# Tuning a minibinder against an Mrr domain protein

The surface this binder covers is an exposed β-strand edge, the helices beside it and a hydrophobic patch on the C-terminal tail. It belongs to a type IV Mrr restriction endonuclease domain-containing protein from Emticicia aquatilis. The 90-residue starting binder lays its third strand along that edge and its helix alongside, and also reaches the target's N-terminal stretch.

Target sequence: MKDSTIYEPNEISKYDTYNLQSWVNLINKKFSIKMDFIDACALTIYKDNNNLKFIHHNDFEKLVNKLFTFLGYEVEPTKATRDGGYDALIIKNGFIPVHQLLECKSFQKEKKVNISQFRSFIQVVEENRVHGGVMVTNTDFTKDVIEKVKTLYKKIKLINGIEVLRLIKNYCESFLLKYILPNSIEFN

Starting binder: GVEIDIDVVITDDPDDVTVFVDVEVQNLDDPDDVANISVKLTIEKDDGDMDNITGVITSFLIDRIAHAVLAELDADGDEAVQVFVRVERN

Predicted structure:
């Protein structure tokens, strides 16, 4: 089946007369770009933030792992069949390395991470030899969770959908649109 | 003036979606003054909704290519430029 979309002419802008060298630079240029699915997802959400609401859970986990890798974390995902209560070990290297557990919760509807889900994650963090944890959602956390996190001895970072969108924007603008789909394809 | 013709073909195979973009830049005052640019973008398939993703990425790619072509033309004034875009899915 073939679908065709034909756009009418538009007047984008006016340009001066071209010189011969400019045309030579365009002649017979060929480019090949490969993009994995998760990077395509990131760009899709960058273009229309509402797409974050509909991301499949496994894709959300992979996307978050890419975002943390881009931020300089070493990310060690858990096995899919493991009943460990977290999605990855993330390590911030430096003078004193920081080990944290990462847990992603995604919803395809207006649902927030509740206190029961948060307490389950806290228990896992306490049971592991780590400095703390990060819980990430495409939506938001309930007020109970936001208040409870302030009382904990171990540091737990909460990242909601607004912050995820900020991280995706940075990833797309600093990496994907700079190196994978560059704004200015080099023609020299 | 200048005419830019962008022809897009999207091929949906079992393992990949491939977007082919062929751009022809024509100097309307000189029929022999033509430039061609070919871009191939391959997206690995997953269990997600490939139709929405493909559509958004294709639109994004077209915008980036058109912008890059216009920047490369090194125009500094009022030359008229017309852009035509045609998309076909196989």
């Amino acid at each position: 089946m073939k679908d065709s979309t034909i756009y009418e002419p538009n007047e984008i802008s006016k340009y001066d007369t071209y010189n011969l060298q400019s045309w030579v630079n365009l002649i017979n240029k060929k480019f090949s770009i490969k993009m994995d699915f998760i990077d395509a997802c990131a760009l899709t959400i960058y273009k229309d933030n509402n797409n974050l609401k509909f991301i499949h859970h496994n894709d959300f986990e992979k996307l978050v792992n890419k975002l943390f890798t881009f931020l300089g974390y070493e990310v060690e995902p858990t096995k899919a069949t493991r009943d460990g209560g977290y999605d990855a070990l993330i390590i911030k290297n430096g003078f004193i390395p920081v080990h944290q557990l990462l847990e992603c919760k995604s919803f395809q509807k207006e649902k927030k991470v509740n206190i029961s889900q948060f307490r389950s994650f806290i228990q896992v963090v306490e049971e592991n030899r780590v400095h703390g944890g990060v819980m990430v959602t495409n939506t938001d956390f309930t007020k109970d969770v936001i208040e409870k996190v302030k009382t904990l001895y171990k540091k737990i970072k909460l990242i909601n959908g607004i912050e995820v969108l900020r991280l995706i924007k940075n990833y797309c603008e600093s990496f994907l649109l700079k190196y994978i789909l560059p704004n200015s394809i080099e023609f020299n | 003036g200048v005419e830019i013709d962008i022809d897009v073909v999207i091929t949906d195979d079992p393992d990949d979606v491939t977007v082919f973009v062929d751009v022809e830049v024509q100097n309307l005052d000189d029929p022999d003054d033509v430039a061609n640019i070919s871009v191939k973008l391959t997206i690995e398939k997953d269990d997600g909704d490939m139709d929405n993703i493909t559509g958004v990425i294709t639109s994004f790619l077209i915008d980036r290519i058109a912008h890059a072509v216009l920047a490369e033309l090194d125009a500094d004034g009022d030359e008229a430029v017309q852009v035509f875009v045609r998309v076909e899915r196989n």

Every structure and binding change here is computed, not measured. Each design makes its swaps in the running best, initially the starting binder, and is compared with it.

## N52Q/F60L

Problem: What does N52Q/F60L do in the binder's helix?

Solution: The modelled interface improves, and this design becomes the running best. N52 only grazes the target, whereas the longer Q52 hydrogen bonds to target N51. L60 keeps the phenylalanine's packing on target L43 and K47, trading Y46 and L177 for L181. Binder L70 and V83 lose contacts with the N-terminal stretch. Either swap could account for the gain.

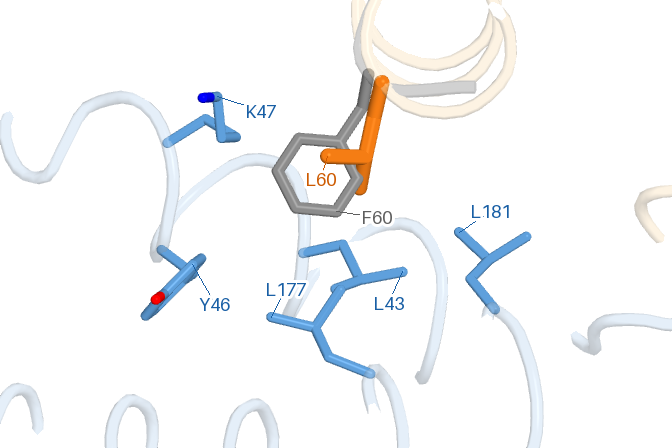
F60L near target L43, Y46, K47, L177 and L181, with the old side chain gray, the new one orange and target residues blue. In every panel, a dashed line is a polar contact in that particular model; the description keeps to bonds found in a majority of the models.

## V87I

Problem: How does V87I, in the binder's fourth strand, fare?

Solution: Predicted affinity holds steady, so the running best stands. V87 has no stable contact, and I87 merely brushes target D3 through I6. The pose shifts and adds packing elsewhere on the N-terminal stretch, with no evident benefit.

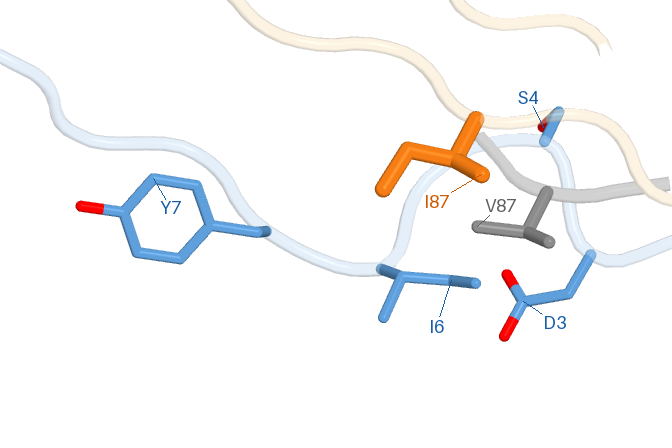
V87I with target D3, S4, I6 and Y7.

## S38Y

Problem: What follows from S38Y in the binder's third strand?

Solution: The modelled interface is about as good as before, and the swap is not kept. Both residues form backbone hydrogen bonds with target K29 and F31, and tyrosine adds packing on K30 in a shifted pose. Strand pairing uses the main chain, which may explain why such different side chains serve equally.

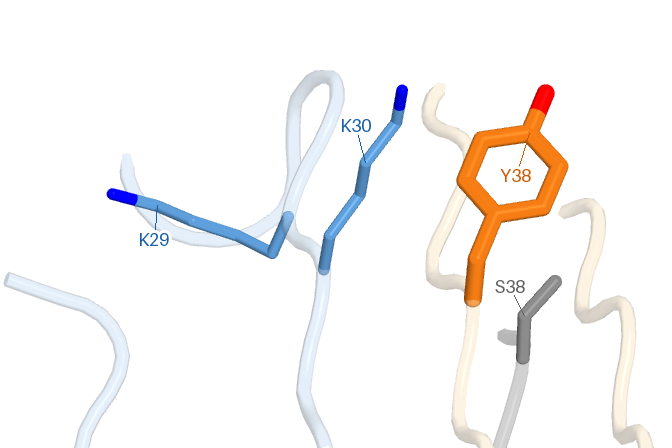
S38Y with target K29 and K30.

## I43W/D46I

Problem: What happens with I43W/D46I, in the third strand and the loop after it?

Solution: Predicted affinity decreases sharply, and the design is dropped. In the running best, I43 lightly touches target M35 and A40, while D46 packs on target F37 near the like-charged D59. The variant has no reliable pose. Tryptophan may be too bulky here, but the two effects cannot be separated.

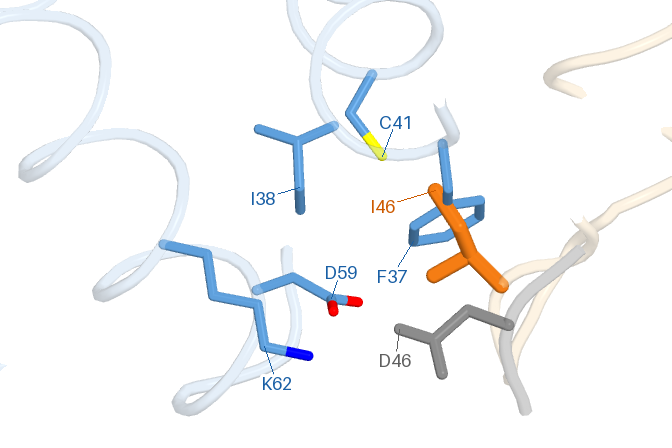
D46I laid onto the earlier pose, with target F37, I38, C41, D59 and K62.

## L41D/E72D

Problem: How does the binder respond to L41D/E72D, in its third strand and helix?

Solution: The modelled interface deteriorates severely, leaving the running best in place. L41 normally packs on target I33, and E72 hydrogen bonds to target N25 and rests against L26 and F187. No dependable pose emerges. A charge beside I33 is plausibly costly, though the shorter D72 could also lose its reach.

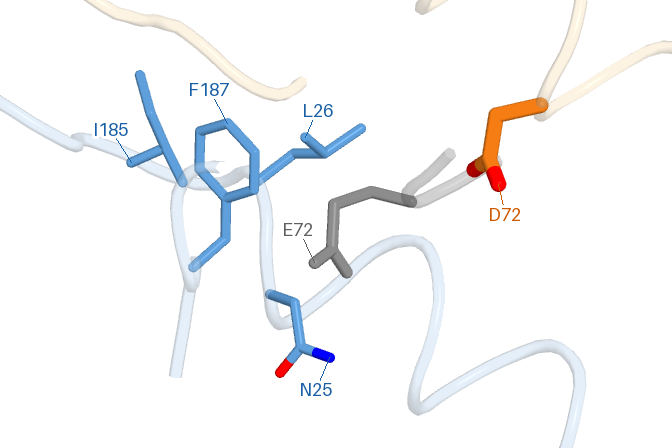
E72D laid onto the earlier pose, with target N25, L26, I185 and F187.

## N36W

Problem: What is the effect of N36W, early in the third strand?

Solution: Predicted affinity is essentially unchanged, and N36 stays. Its backbone pairing with target N28 and K29 gives way to a hydrogen bond to N28 and packing on N28, K29 and K30. The pose shifts and binder N27, I37 and E72 lose contacts, so gains and losses may cancel.

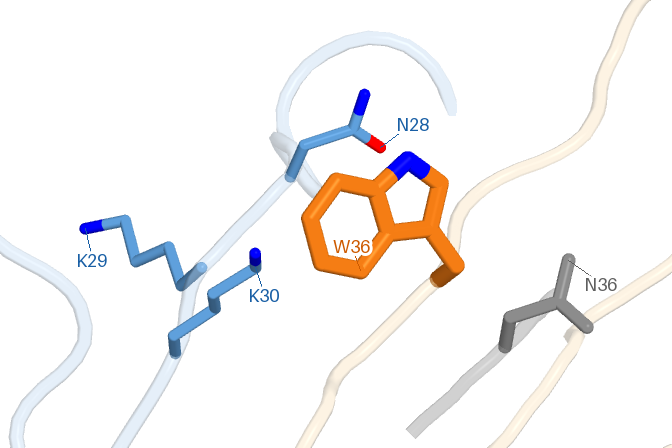
N36W with target N28, K29 and K30.

## V34F/A68F

Problem: Where does V34F/A68F, in the third strand and helix, leave the binder?

Solution: Predicted affinity decreases steeply, and neither swap is kept. Beforehand, V34 skims target I27 and A68 sits against target I185 and F187. The variant cannot be placed with confidence. The small alanine may leave no room for a ring against the tail, although V34F could also be responsible.

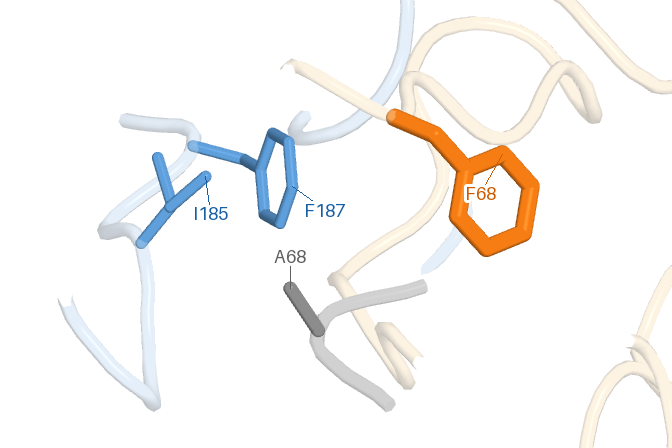
A68F laid onto the earlier pose, with target I185 and F187.

## I37Y

Problem: What does I37Y do in the third strand?

Solution: The modelled interface deteriorates, so I37 remains. Isoleucine packs on target K29, F31 and F187. Tyrosine keeps F187 but exchanges the others for W23, and the shifted pose takes binder A35 off target L26. A compact aliphatic side chain seems to fit between the target's phenylalanines better than a long ring with a polar tip.

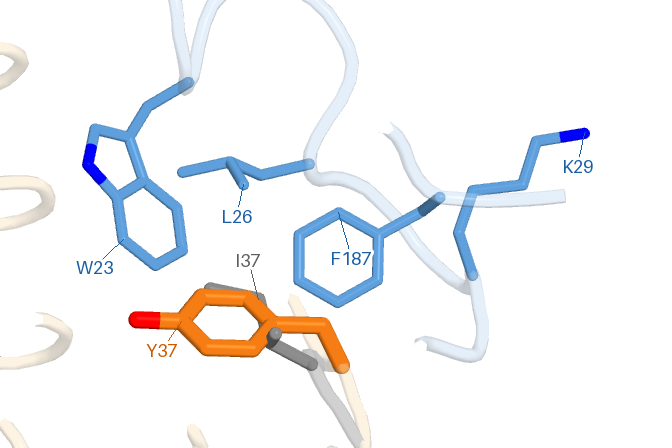
I37Y, with the old binder laid onto the new pose, near target W23, L26, K29 and F187.

## L41F/E72R

Problem: What comes of L41F/E72R, in the third strand and helix?

Solution: There is a large decrease in predicted affinity, and the design is discarded. With no trustworthy pose, it is unclear what replaces L41's packing on target I33 or E72's contacts with target N25, L26 and F187. Phenylalanine is hydrophobic but may have the wrong shape, and the charge reversal at 72 is another candidate.

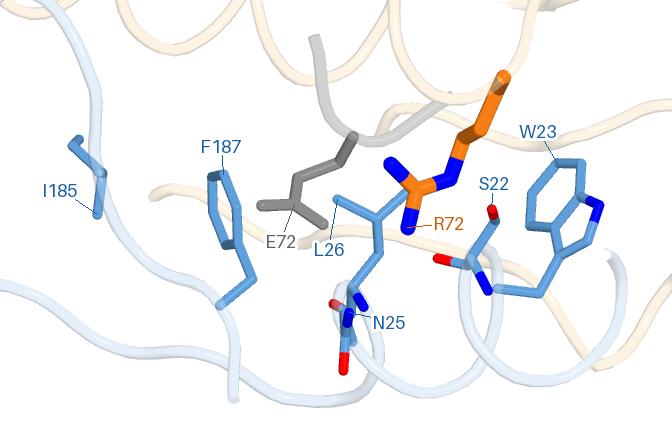
E72R laid onto the earlier pose, with target S22, W23, N25, L26, I185 and F187.

## I57T

Problem: How does I57T, midway along the binder's helix, fare?

Solution: The modelled interface deteriorates greatly, and the running best stands. I57 packs into the patch formed by target M35, A40 and L43, whereas threonine only grazes M35 and A40. The smaller, polar side chain probably underfills this hydrophobic spot. New packing by binder I53 and L61 in the shifted pose does not compensate.

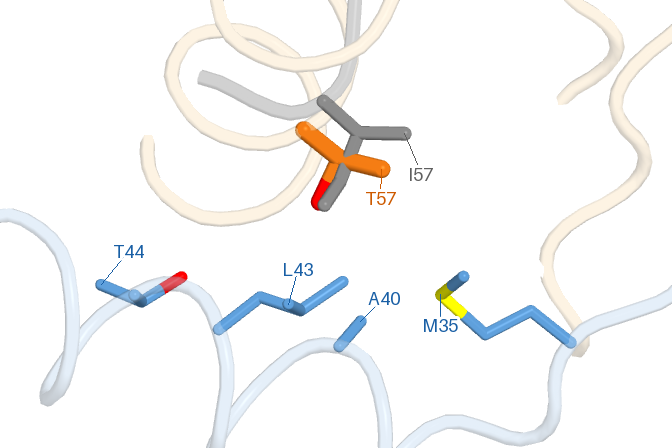
I57T with target M35, A40, L43 and T44.

## Q52N/S59E

Problem: What changes with Q52N/S59E, both in the helix?

Solution: Predicted affinity stays level, so Q52 and S59 are retained. In a shifted pose, N52 also hydrogen bonds to target N51, and position 59 makes no lasting contact as either residue. Glutamine's extra length thus looks dispensable. That hints at F60L as the source of the earlier gain, though S59E clouds the comparison.

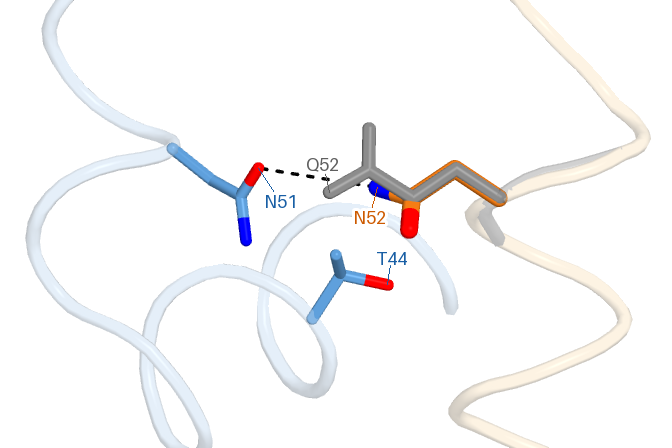
Q52N, with the old binder laid onto the new pose, near target T44 and N51.

## K40E/L61P

Problem: What is the result of K40E/L61P, in the third strand and helix?

Solution: The modelled interface deteriorates drastically, and the design is set aside. K40 pairs through its backbone with target F31 and I33, and L61 lightly touches target I33 and L181. The variant finds no convincing pose. Glutamate could make the same backbone bonds, so a proline disrupting the helix is the likelier, though unproven, cause.

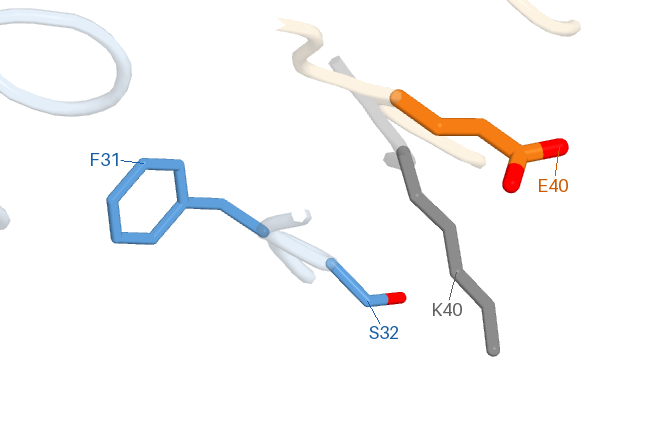
K40E with target F31 and S32.

## D46G

Problem: What does D46G do in the loop leading to the helix?

Solution: Predicted affinity increases, making this the running best. D46 packs on target F37 but holds a negative charge near target D59. Glycine removes that charge and scarcely touches F37, while binder E44 now packs on F37 and hydrogen bonds to its backbone. Less repulsion and a more flexible turn may both help. D46I also removed the charge, but it came with I43W and lacks glycine's backbone freedom.

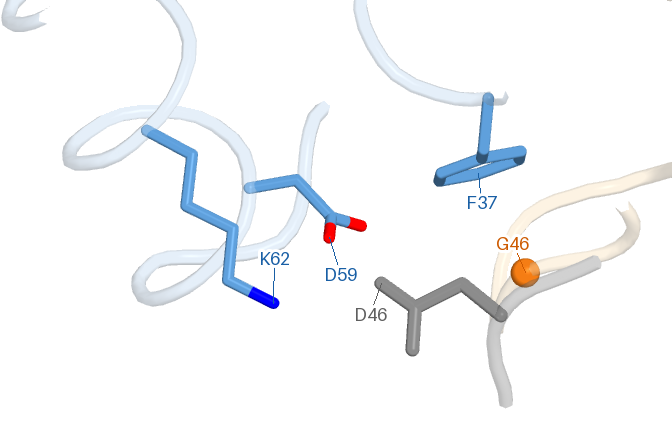
D46G with target F37, D59 and K62.

## V87I with G46 in place

Problem: How does V87I fare in the updated running best?

Solution: The modelled interface shows no real change, and V87 stays. The pose shifts, but neither valine nor isoleucine makes steady contact with the target, so this position appears peripheral.

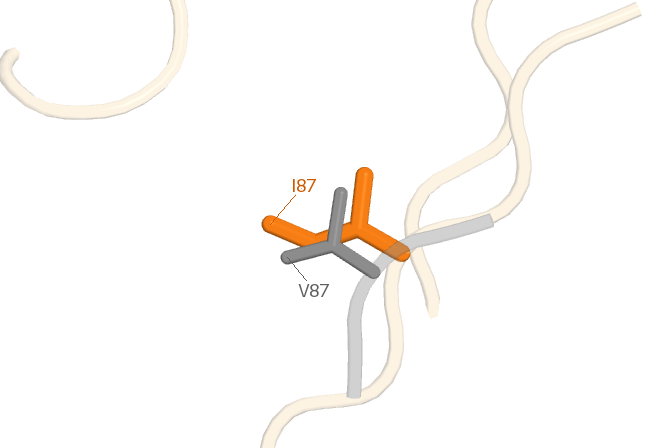
V87I, with no target residue close enough to be drawn.

## I57P

Problem: What happens when the helix carries I57P?

Solution: Predicted affinity decreases heavily, so the swap is rejected. Proline still packs on target M35, A40 and L43, so its contacts alone do not explain the loss. It lacks the backbone NH a helix needs, and binder E44 loses its hold on target F37. Taken with I57T, this suggests the site needs both hydrophobic bulk and an undistorted helix.

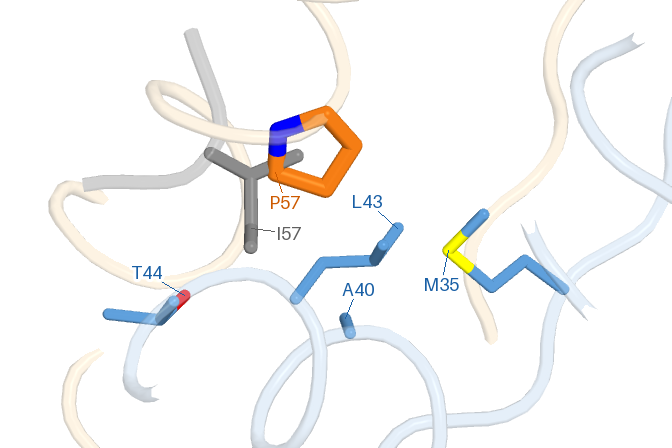
I57P with target M35, A40, L43 and T44.

## V39F/D47I

Problem: How does V39F/D47I, in the third strand and following loop, turn out?

Solution: The modelled interface deteriorates, and the running best is unchanged. F39 keeps valine's packing on target F31 and adds L181. I47 gives up D47's packing and backbone hydrogen bond with target H56, and binder R64 comes off target N183. Those losses may outweigh removing another charge near target D59, or the larger F39 may crowd the interface.

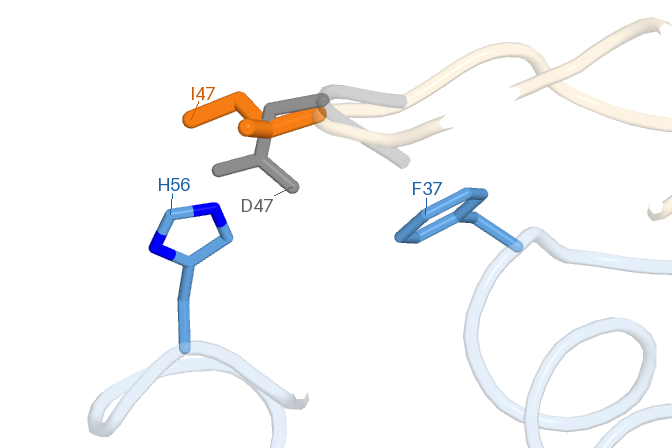
D47I, with the old binder laid onto the new pose, near target F37 and H56.

## E72K

Problem: What does the charge reversal E72K do in the helix?

Solution: Predicted affinity is about the same, and E72 stays. Both side chains pack on target F187, and K72 adds packing and a backbone hydrogen bond with target W23. Charge seems to matter little here. This casts suspicion on L41 swaps in the earlier pairs, although D72 and R72 are not tested alone.

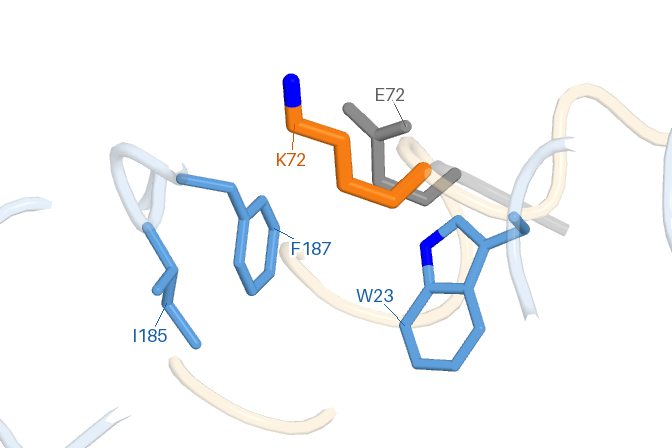
E72K, with the old binder laid onto the new pose, near target W23, I185 and F187.

## E44W

Problem: What is the effect of E44W, late in the third strand?

Solution: Predicted affinity decreases, so E44 is kept. Glutamate packs on target D36 and F37 and hydrogen bonds to the F37 backbone, despite D36's like charge. Tryptophan packs on target K34, M35 and D36 and pairs through its backbone with M35 and F37. It loses the packing on F37, and binder S38 leaves target K30, but the contacts do not clearly explain the decline.

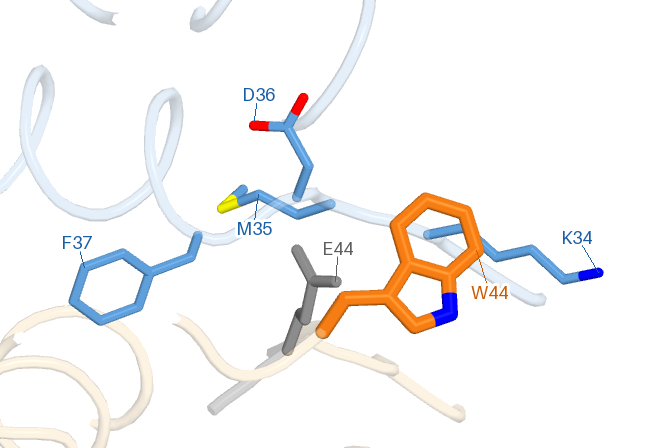
E44W with target K34, M35, D36 and F37.

## The overall best

The best design carries D46G/N52Q/F60L. Its modelled interface is confidently predicted and improves greatly on the starting binder's.

Final binder: GVEIDIDVVITDDPDDVTVFVDVEVQNLDDPDDVANISVKLTIEKGDGDMDQITGVITSLLIDRIAHAVLAELDADGDEAVQVFVRVERN

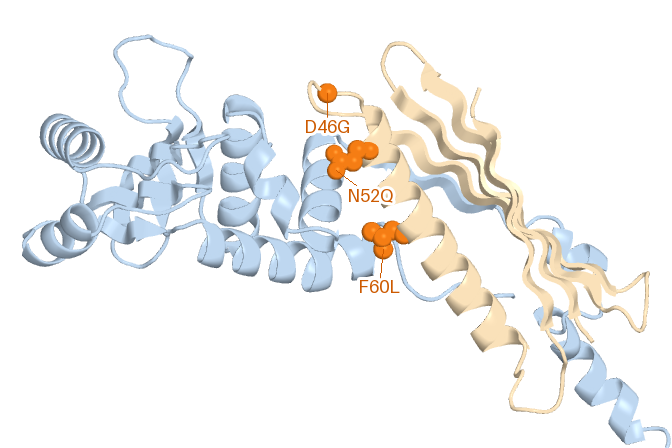
The final complex, with the target pale blue, the binder pale orange and side chains that differ from the start as orange spheres.

## What this target wants

The predictions favor a strand paired with the target's edge from K29 to M35, through the backbones of binder S38, K40, T42 and E44. Between these, compact hydrophobic residues at 37, 39 and 41 cover target F31, I33, M35 and F187, with the most direct evidence for I37.

On the binder's helix, they favor isoleucine at 57 against target M35, A40 and L43, flanked by the nonpolar M50, I53, V56 and L60. Binder R64 hydrogen bonds to the backbone of target L177 and L181, and the small A68 sits against I185. Around the loop, glycine is preferred to aspartate at 46, with E44 on target F37 and D47 on H56.

The swaps tried alone at binder 36, 38, 72 and 87 make little predicted difference. The predictions disfavor proline within the helix, threonine at 57 and large aromatics at 37 and 44. Paired swaps also suggest caution with charge at 41 and added bulk at 34, 39, 41, 43 and 68.